# Side-chain replacements in a minibinder against a PemK/MazF family toxin

The target was a type II toxin-antitoxin system PemK/MazF family toxin from Paenibacillaceae: MNKEHEHGGAFRASSEKRERNSRTEYAKKLKTKQIYDWLPLQLEMAHHWIEHEKTQTKRNMARGAVHFCQFGENIGCEQNEERPVVIISNNTVNSTSGNVLVIPLTKNLKIRTFPKTGQPILTKEGNPIPRFQSHYFLFKNKYDFLAFDSAAKTEETTSVSKIRLKDHLGSLDEEDISRLETRLKWSFGL

The starting design was a helical minibinder of 85 residues: GRRRRRRRRRRRRDWRELRRNLKNPNKPWAAAAIIIKLKRIIGISKEDYKYLKSLIQRLDKGDREAANEISKRAKELIAESKARE

The target's site included a largely nonpolar patch formed by F68, P84, F148 and L169. Around it lay the acidic E81, E82, D144 and D167 and the basic R83, K107 and K166, while L41, E44 and H48 offered a helical surface. The binder's first helix reached that surface and K166, its second lay over the patch, and its third met the target's loops at K107 and F148.

All structures and binding effects described here were computed, and none was measured. Each mutant was made from the best design so far and compared with it. Every replacement was in the binder.

## 1. W29E

W29, in the binder's second helix, rested against the target's F68, R83, P84, K107 and F148. Replacing it with glutamate was predicted to make the binder hold the target far less strongly. The mutant could not be placed on the target with confidence. A small, charged side chain probably could not stand in for the broad indole ring, and the starting design was kept.

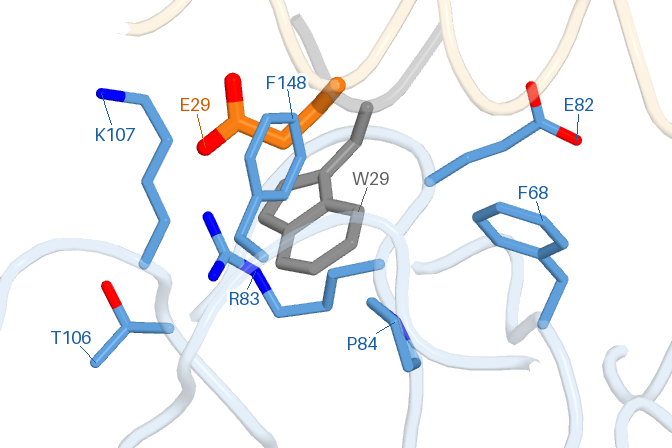
Replacement W29E near target F68, R83, P84, K107 and F148, with the old side chain gray, the new one orange and target residues blue. Here and below, any dashes link polar atoms that lie close in one sampled model; the discussion ignores those that don't recur across predictions.

## 2. A33D

A33, a turn further along the same helix, touched the target's F68. With aspartate there, predicted binding went down, and the replacement was dropped. D33 still met F68, but its negative charge lay close to the target's E82 and D167, so repulsion was a likely cause. Elsewhere, the binder's R40 settled against target D167 and its R13 lost packing with target H48.

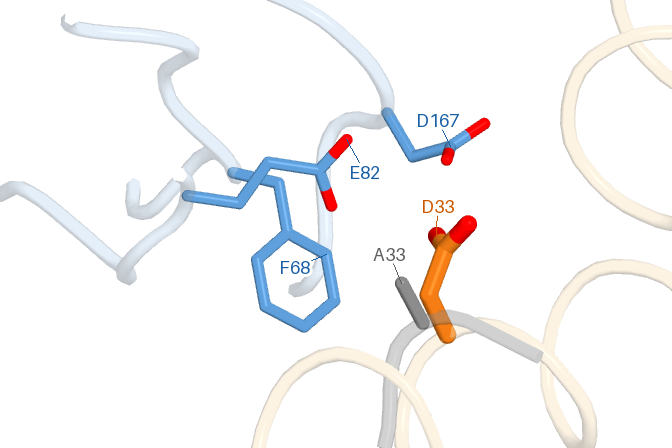
Replacement A33D with target F68, E82 and D167.

## 3. P28L

P28, at the beginning of the binder's second helix, lay against the target's K107 and F148. Leucine made the modelled binding weaker and was not kept. It touched the same residues, so the contacts did not explain the loss. Proline's rigid ring may have helped to shape the start of the helix.

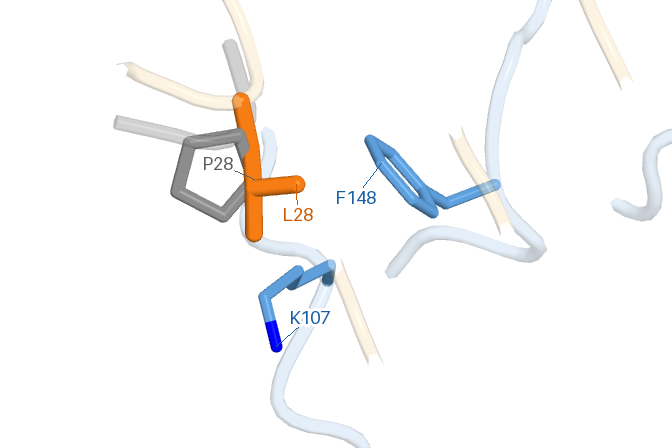
Replacement P28L with target K107 and F148.

## 4. W29D

This mutant put aspartate in place of the tryptophan that spanned the target's F68, R83, P84, K107 and F148. Its computed binding was far worse than that of the best design so far, which remained the starting design. No reliable bound arrangement emerged. Aspartate is even shorter than glutamate and presumably left the same nonpolar surface uncovered.

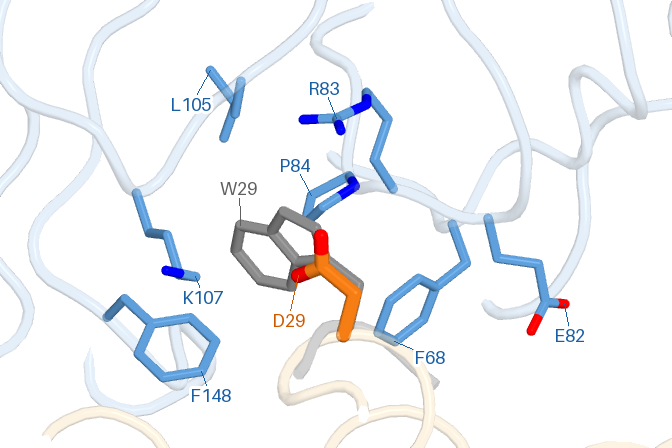
Replacement W29D near target F68, R83, P84, K107 and F148.

## 5. R16S and I36V

R16, in the binder's first helix, formed a salt bridge with the target's E44. I36, in the second, sat against the target's F68, D167 and L169. After both replacements the binder was expected to bind more tightly, and this mutant became the best design so far.

S16 only grazed E44, while V36 kept isoleucine's partners. The smaller valine may have fitted more comfortably, but the contacts showed no clear gain, and neither replacement could be credited alone.

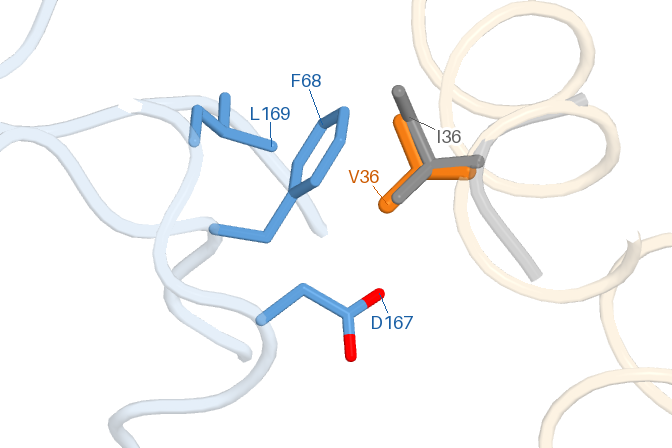
Replacement I36V with target F68, D167 and L169.

## 6. R20Q

In the new best design, R20 of the binder's first helix leaned on the target's L41 and formed a salt bridge with its E44. With glutamine instead, the binder was predicted to hold the target about as strongly, and arginine was retained. Q20 gave up the salt bridge but stayed against L41, suggesting that the charge pair contributed little.

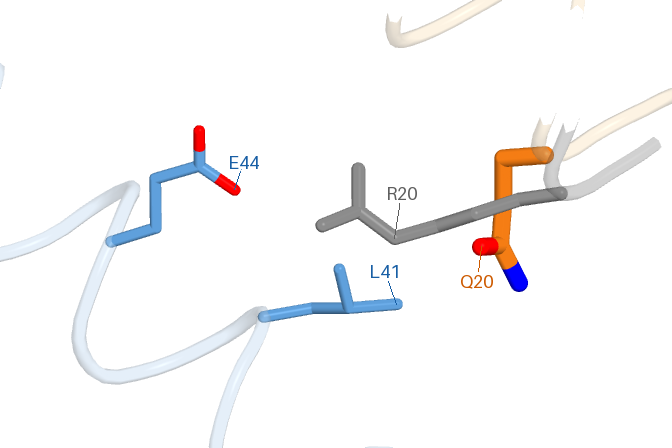
Replacement R20Q with target L41 and E44.

## 7. R20I

The same arginine, with its contacts to the target's L41 and E44, was next changed to isoleucine. Modelled binding declined, so R20 stayed. I20 made no lasting contact with the target. Arginine and glutamine are flexible and unbranched near the backbone, and they probably reached L41 in a way that isoleucine could not, despite its hydrophobicity.

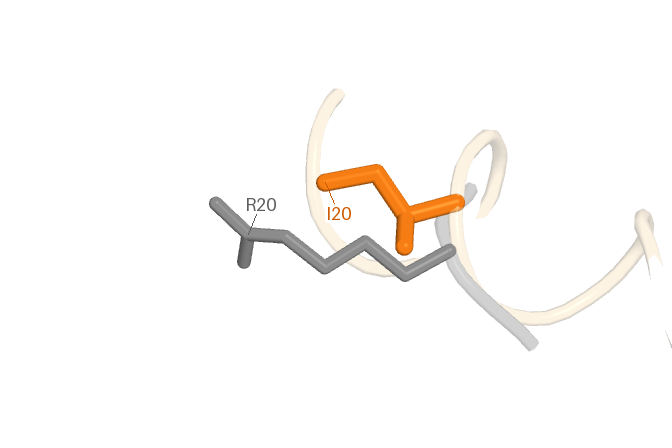
Replacement R20I, with the old binder laid onto the new pose and no target residue close enough to be drawn.

## 8. K27S

K27, in the loop before the binder's second helix, lay along the target's E81 and formed a salt bridge with it. Serine weakened the predicted binding and was set aside. S27 hardly reached E81, and the loss of both lysine's length and its positive charge was the likely reason.

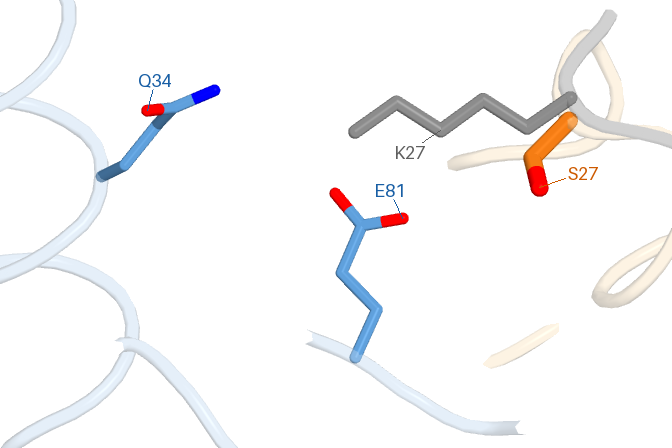
Replacement K27S with target Q34 and E81.

## 9. W29E

Glutamate was tried at position 29 again, now alongside S16 and V36. In this design the tryptophan touched the target's F68, R83, P84 and F148. The mutant's computed binding was far poorer than that of the best design so far, and W29 stayed. E29 met only the target's K107. A neighbouring positive charge apparently could not compensate for the ring's lost packing.

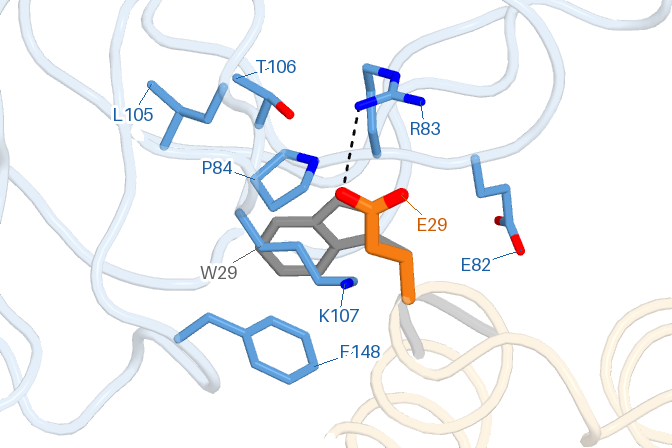
Replacement W29E near target R83, P84, K107 and F148.

## 10. E17I

E17, in the binder's first helix, rested on the target's K166 and paired with its charge. After replacement with isoleucine, the binder was expected to bind more loosely, and E17 was kept. I17 had no consistent partner on the target, although the binder's Q57 gained contact with target F148. Losing the salt bridge probably accounted for the decline.

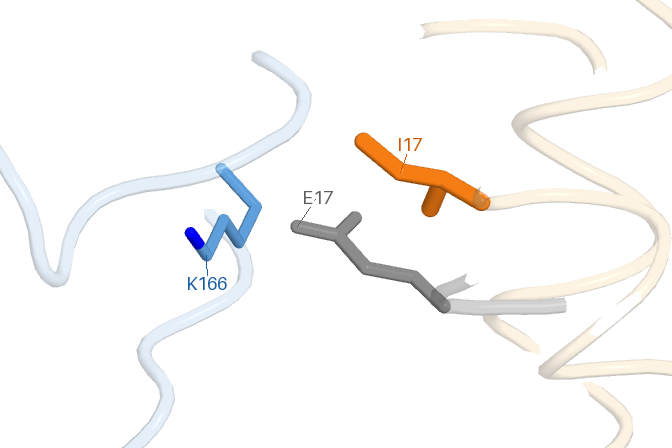
Replacement E17I with target K166.

## 11. N21H

N21, also in the binder's first helix, only brushed the target's E82. With histidine there, the binder was predicted to hold the target more strongly, and H21 was carried forward.

Histidine formed a hydrogen bond with E82, plausibly because it reached further than asparagine. The binder's K37 lost a salt bridge to E82 and settled against target D167, while its Y49 gained a hydrogen bond to the backbone of target D144. These shifts may also have contributed.

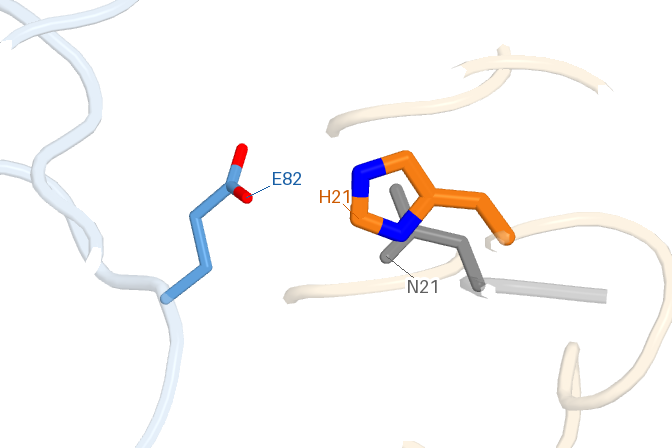
Replacement N21H with target E82.

## 12. H21K

The new histidine, hydrogen-bonded to the target's E82, was then replaced with lysine. Predicted binding rose, making this mutant the best design so far. K21 formed a salt bridge with E82, and the binder's W29 regained contact with target K107. The progression from asparagine through histidine to lysine suggested that this carboxylate was best met by a long, positively charged partner.

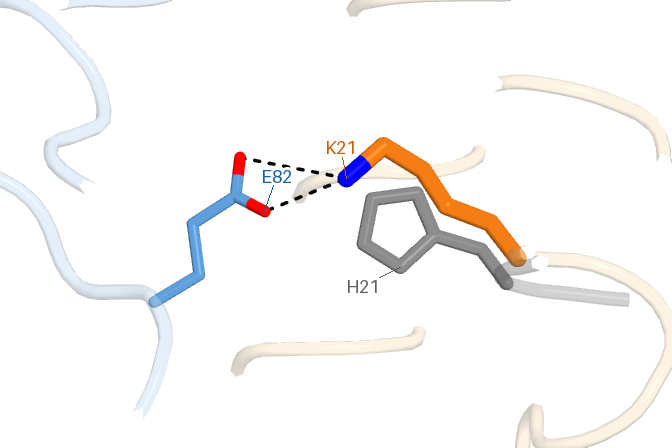
Replacement H21K with target E82.

## 13. R6E and S16R

Neither R6 nor S16, both in the binder's first helix, was in steady contact with the target. Changing them to glutamate and arginine made little difference to the modelled binding, and neither replacement was adopted. E6 found no regular partner, while R16 restored the salt bridge with target E44. As at position 20, pairing with E44 seemed to be worth little, although the two replacements might have offset each other.

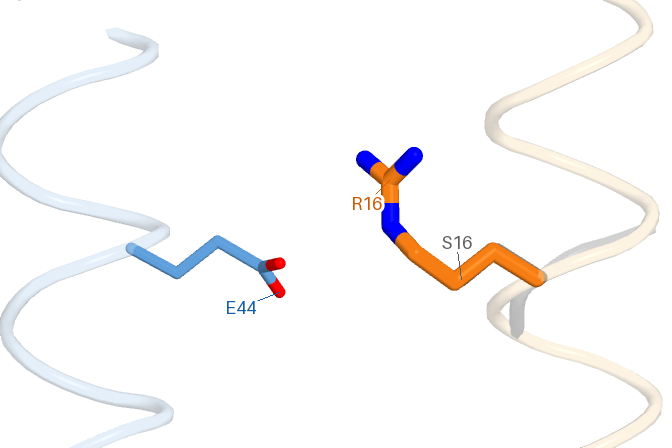
Replacement S16R with target E44.

## 14. R6E and W29E

This mutant combined glutamate at the binder's position 6, where arginine had no regular partner, with glutamate for W29, which touched the target's F68, R83, P84, K107 and F148. Its computed binding fell below that of the best design so far, and it was discarded.

E6 still had no stable contact, and E29 retained only K107. The binder's K27 and Q57 also lost their packing on target E81 and F148, respectively. Earlier mutants pointed to the missing tryptophan as the likely cause.

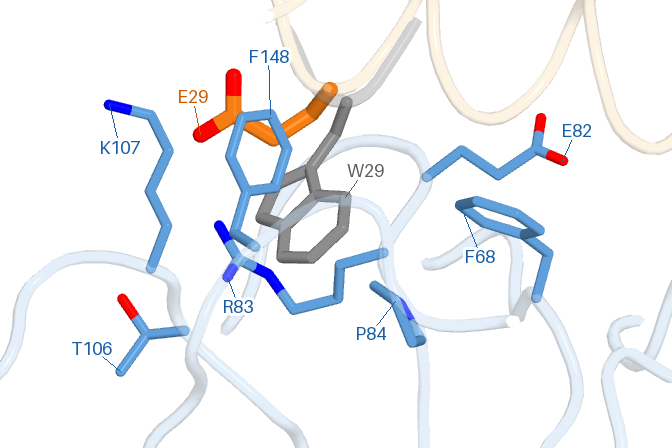
Replacement W29E near target F68, R83, P84, K107 and F148.

## 15. R13E

R13, in the binder's first helix, lay against the target's H48 and hydrogen-bonded to it. After the switch to glutamate, the binder was expected to bind much as before, and R13 was left in place. E13 scarcely touched H48, so that contact probably added little.

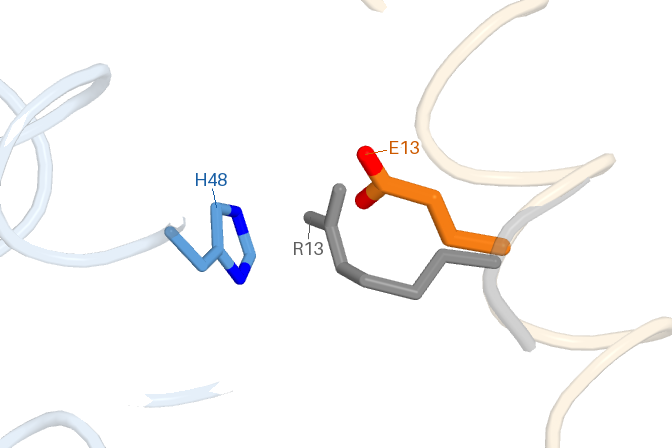
Replacement R13E with target H48.

## 16. R6E

The binder's R6, which had no steady hold on the target, was now replaced on its own. With glutamate, the binder was predicted to attach about as strongly, and the best design so far was unchanged. E6 merely grazed the target's T55, consistent with a position outside the main interface. This made it unlikely that R6E had masked a gain in mutant 13 or caused the loss in mutant 14.

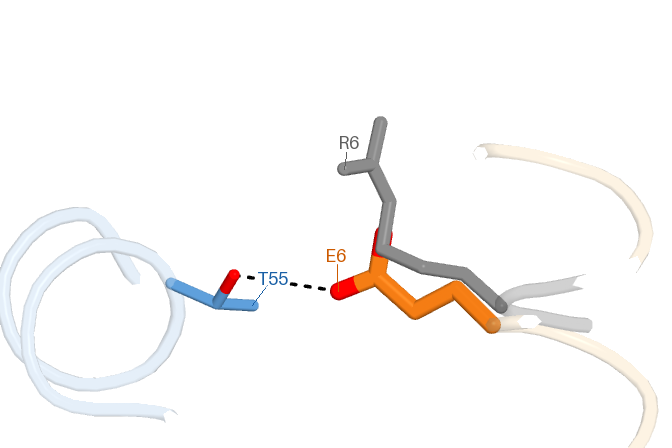
Replacement R6E with target T55.

## 17. W29E and A32Y

Both replacements were in the binder's second helix, where W29 covered the target's F68, R83, P84, K107 and F148, and A32 lightly touched its F68 and A147. Modelled binding dropped, and neither was kept.

E29 again met only K107. Y32 lay against the target's F68, L146, A147 and F148 and hydrogen-bonded to the backbone of its F145, while the binder's K53 gained a hydrogen bond to the L146 backbone. However, the binder's R20 lost its salt bridge to target E44, and its K27 and Q57 lost packing on target E81 and F148. The new ring apparently did not make up for the tryptophan, though A32Y was never tested alone.

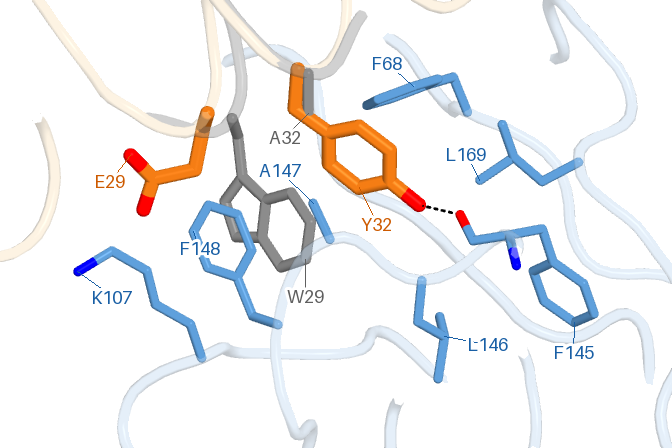
Replacements W29E and A32Y near target F68, K107, F145, L146, A147 and F148.

## 18. W29E

W29, still resting on the target's F68, R83, P84, K107 and F148, was changed to glutamate alone in the K21 design. This made the predicted binding weaker, and tryptophan was retained. E29 touched only K107, and the binder's K27 and Q57 again lost packing on target E81 and F148. Thus W29E was enough to reproduce the pattern of mutant 14. The penalty was milder than in mutants 1 and 9, perhaps because K21 helped to anchor the binder.

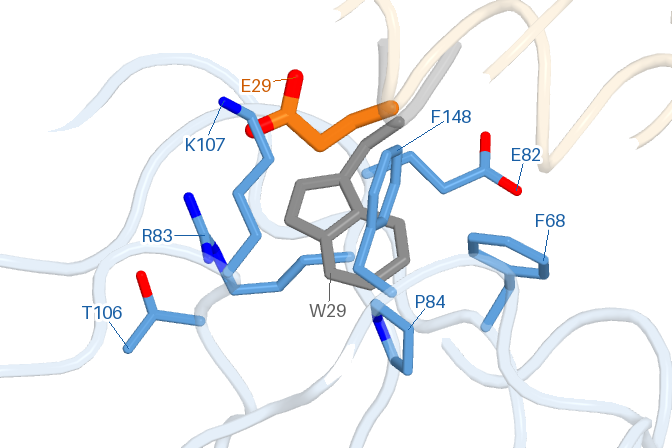
Replacement W29E near target F68, R83, P84, K107 and F148.

## The final design

The best design overall was mutant 12: GRRRRRRRRRRRRDWSELRRKLKNPNKPWAAAAIIVKLKRIIGISKEDYKYLKSLIQRLDKGDREAANEISKRAKELIAESKARE

It differed from the start by R16S, N21K and I36V. Its predicted binding was far stronger, and its interface was modelled with confidence.

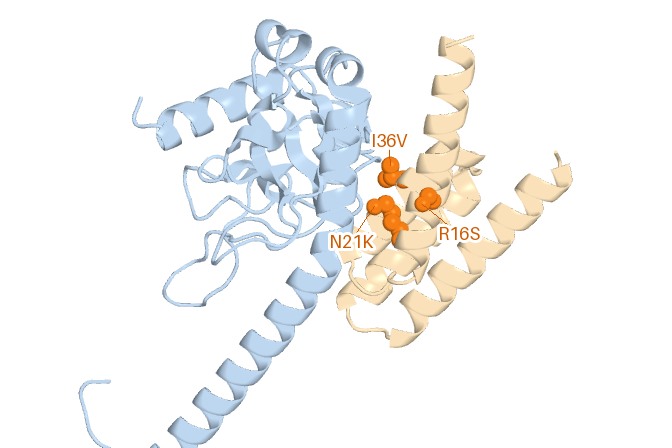
The final complex, with the target pale blue, the binder pale orange and the side chains that differ from the start as orange spheres.

## What the predictions favored

Above all, the predictions favored keeping the large aromatic W29 against the target's F68, R83, P84, K107 and F148. Every mutant with an acid there fared worse. Nearby, the binder did better with proline than leucine at 28, and with alanine than aspartate at 33, close to the target's E82 and D167. Valine suited position 36, although its own contribution was never isolated.

Around this core, the predictions favored long side chains of complementary charge: the binder's K21 for target E82, K27 for target E81 and E17 for target K166, though that last pair was not among the final model's main contacts. Position 20 seemed to need a flexible side chain able to reach target L41. Serine at 27 and isoleucine at 17 or 20 were replacements to avoid. Positions 6, 13 and 16 appeared tolerant, and contacts with the target's E44 and H48 seemed to matter little.

In the final model, the binder's K37 and R40 also paired with target D167, and its Y49 and K53 bonded to target D144. Its I56, Q57 and D60 gathered around target F148, with D60 also paired with target K107. These positions were never varied, so their predicted value remained untested.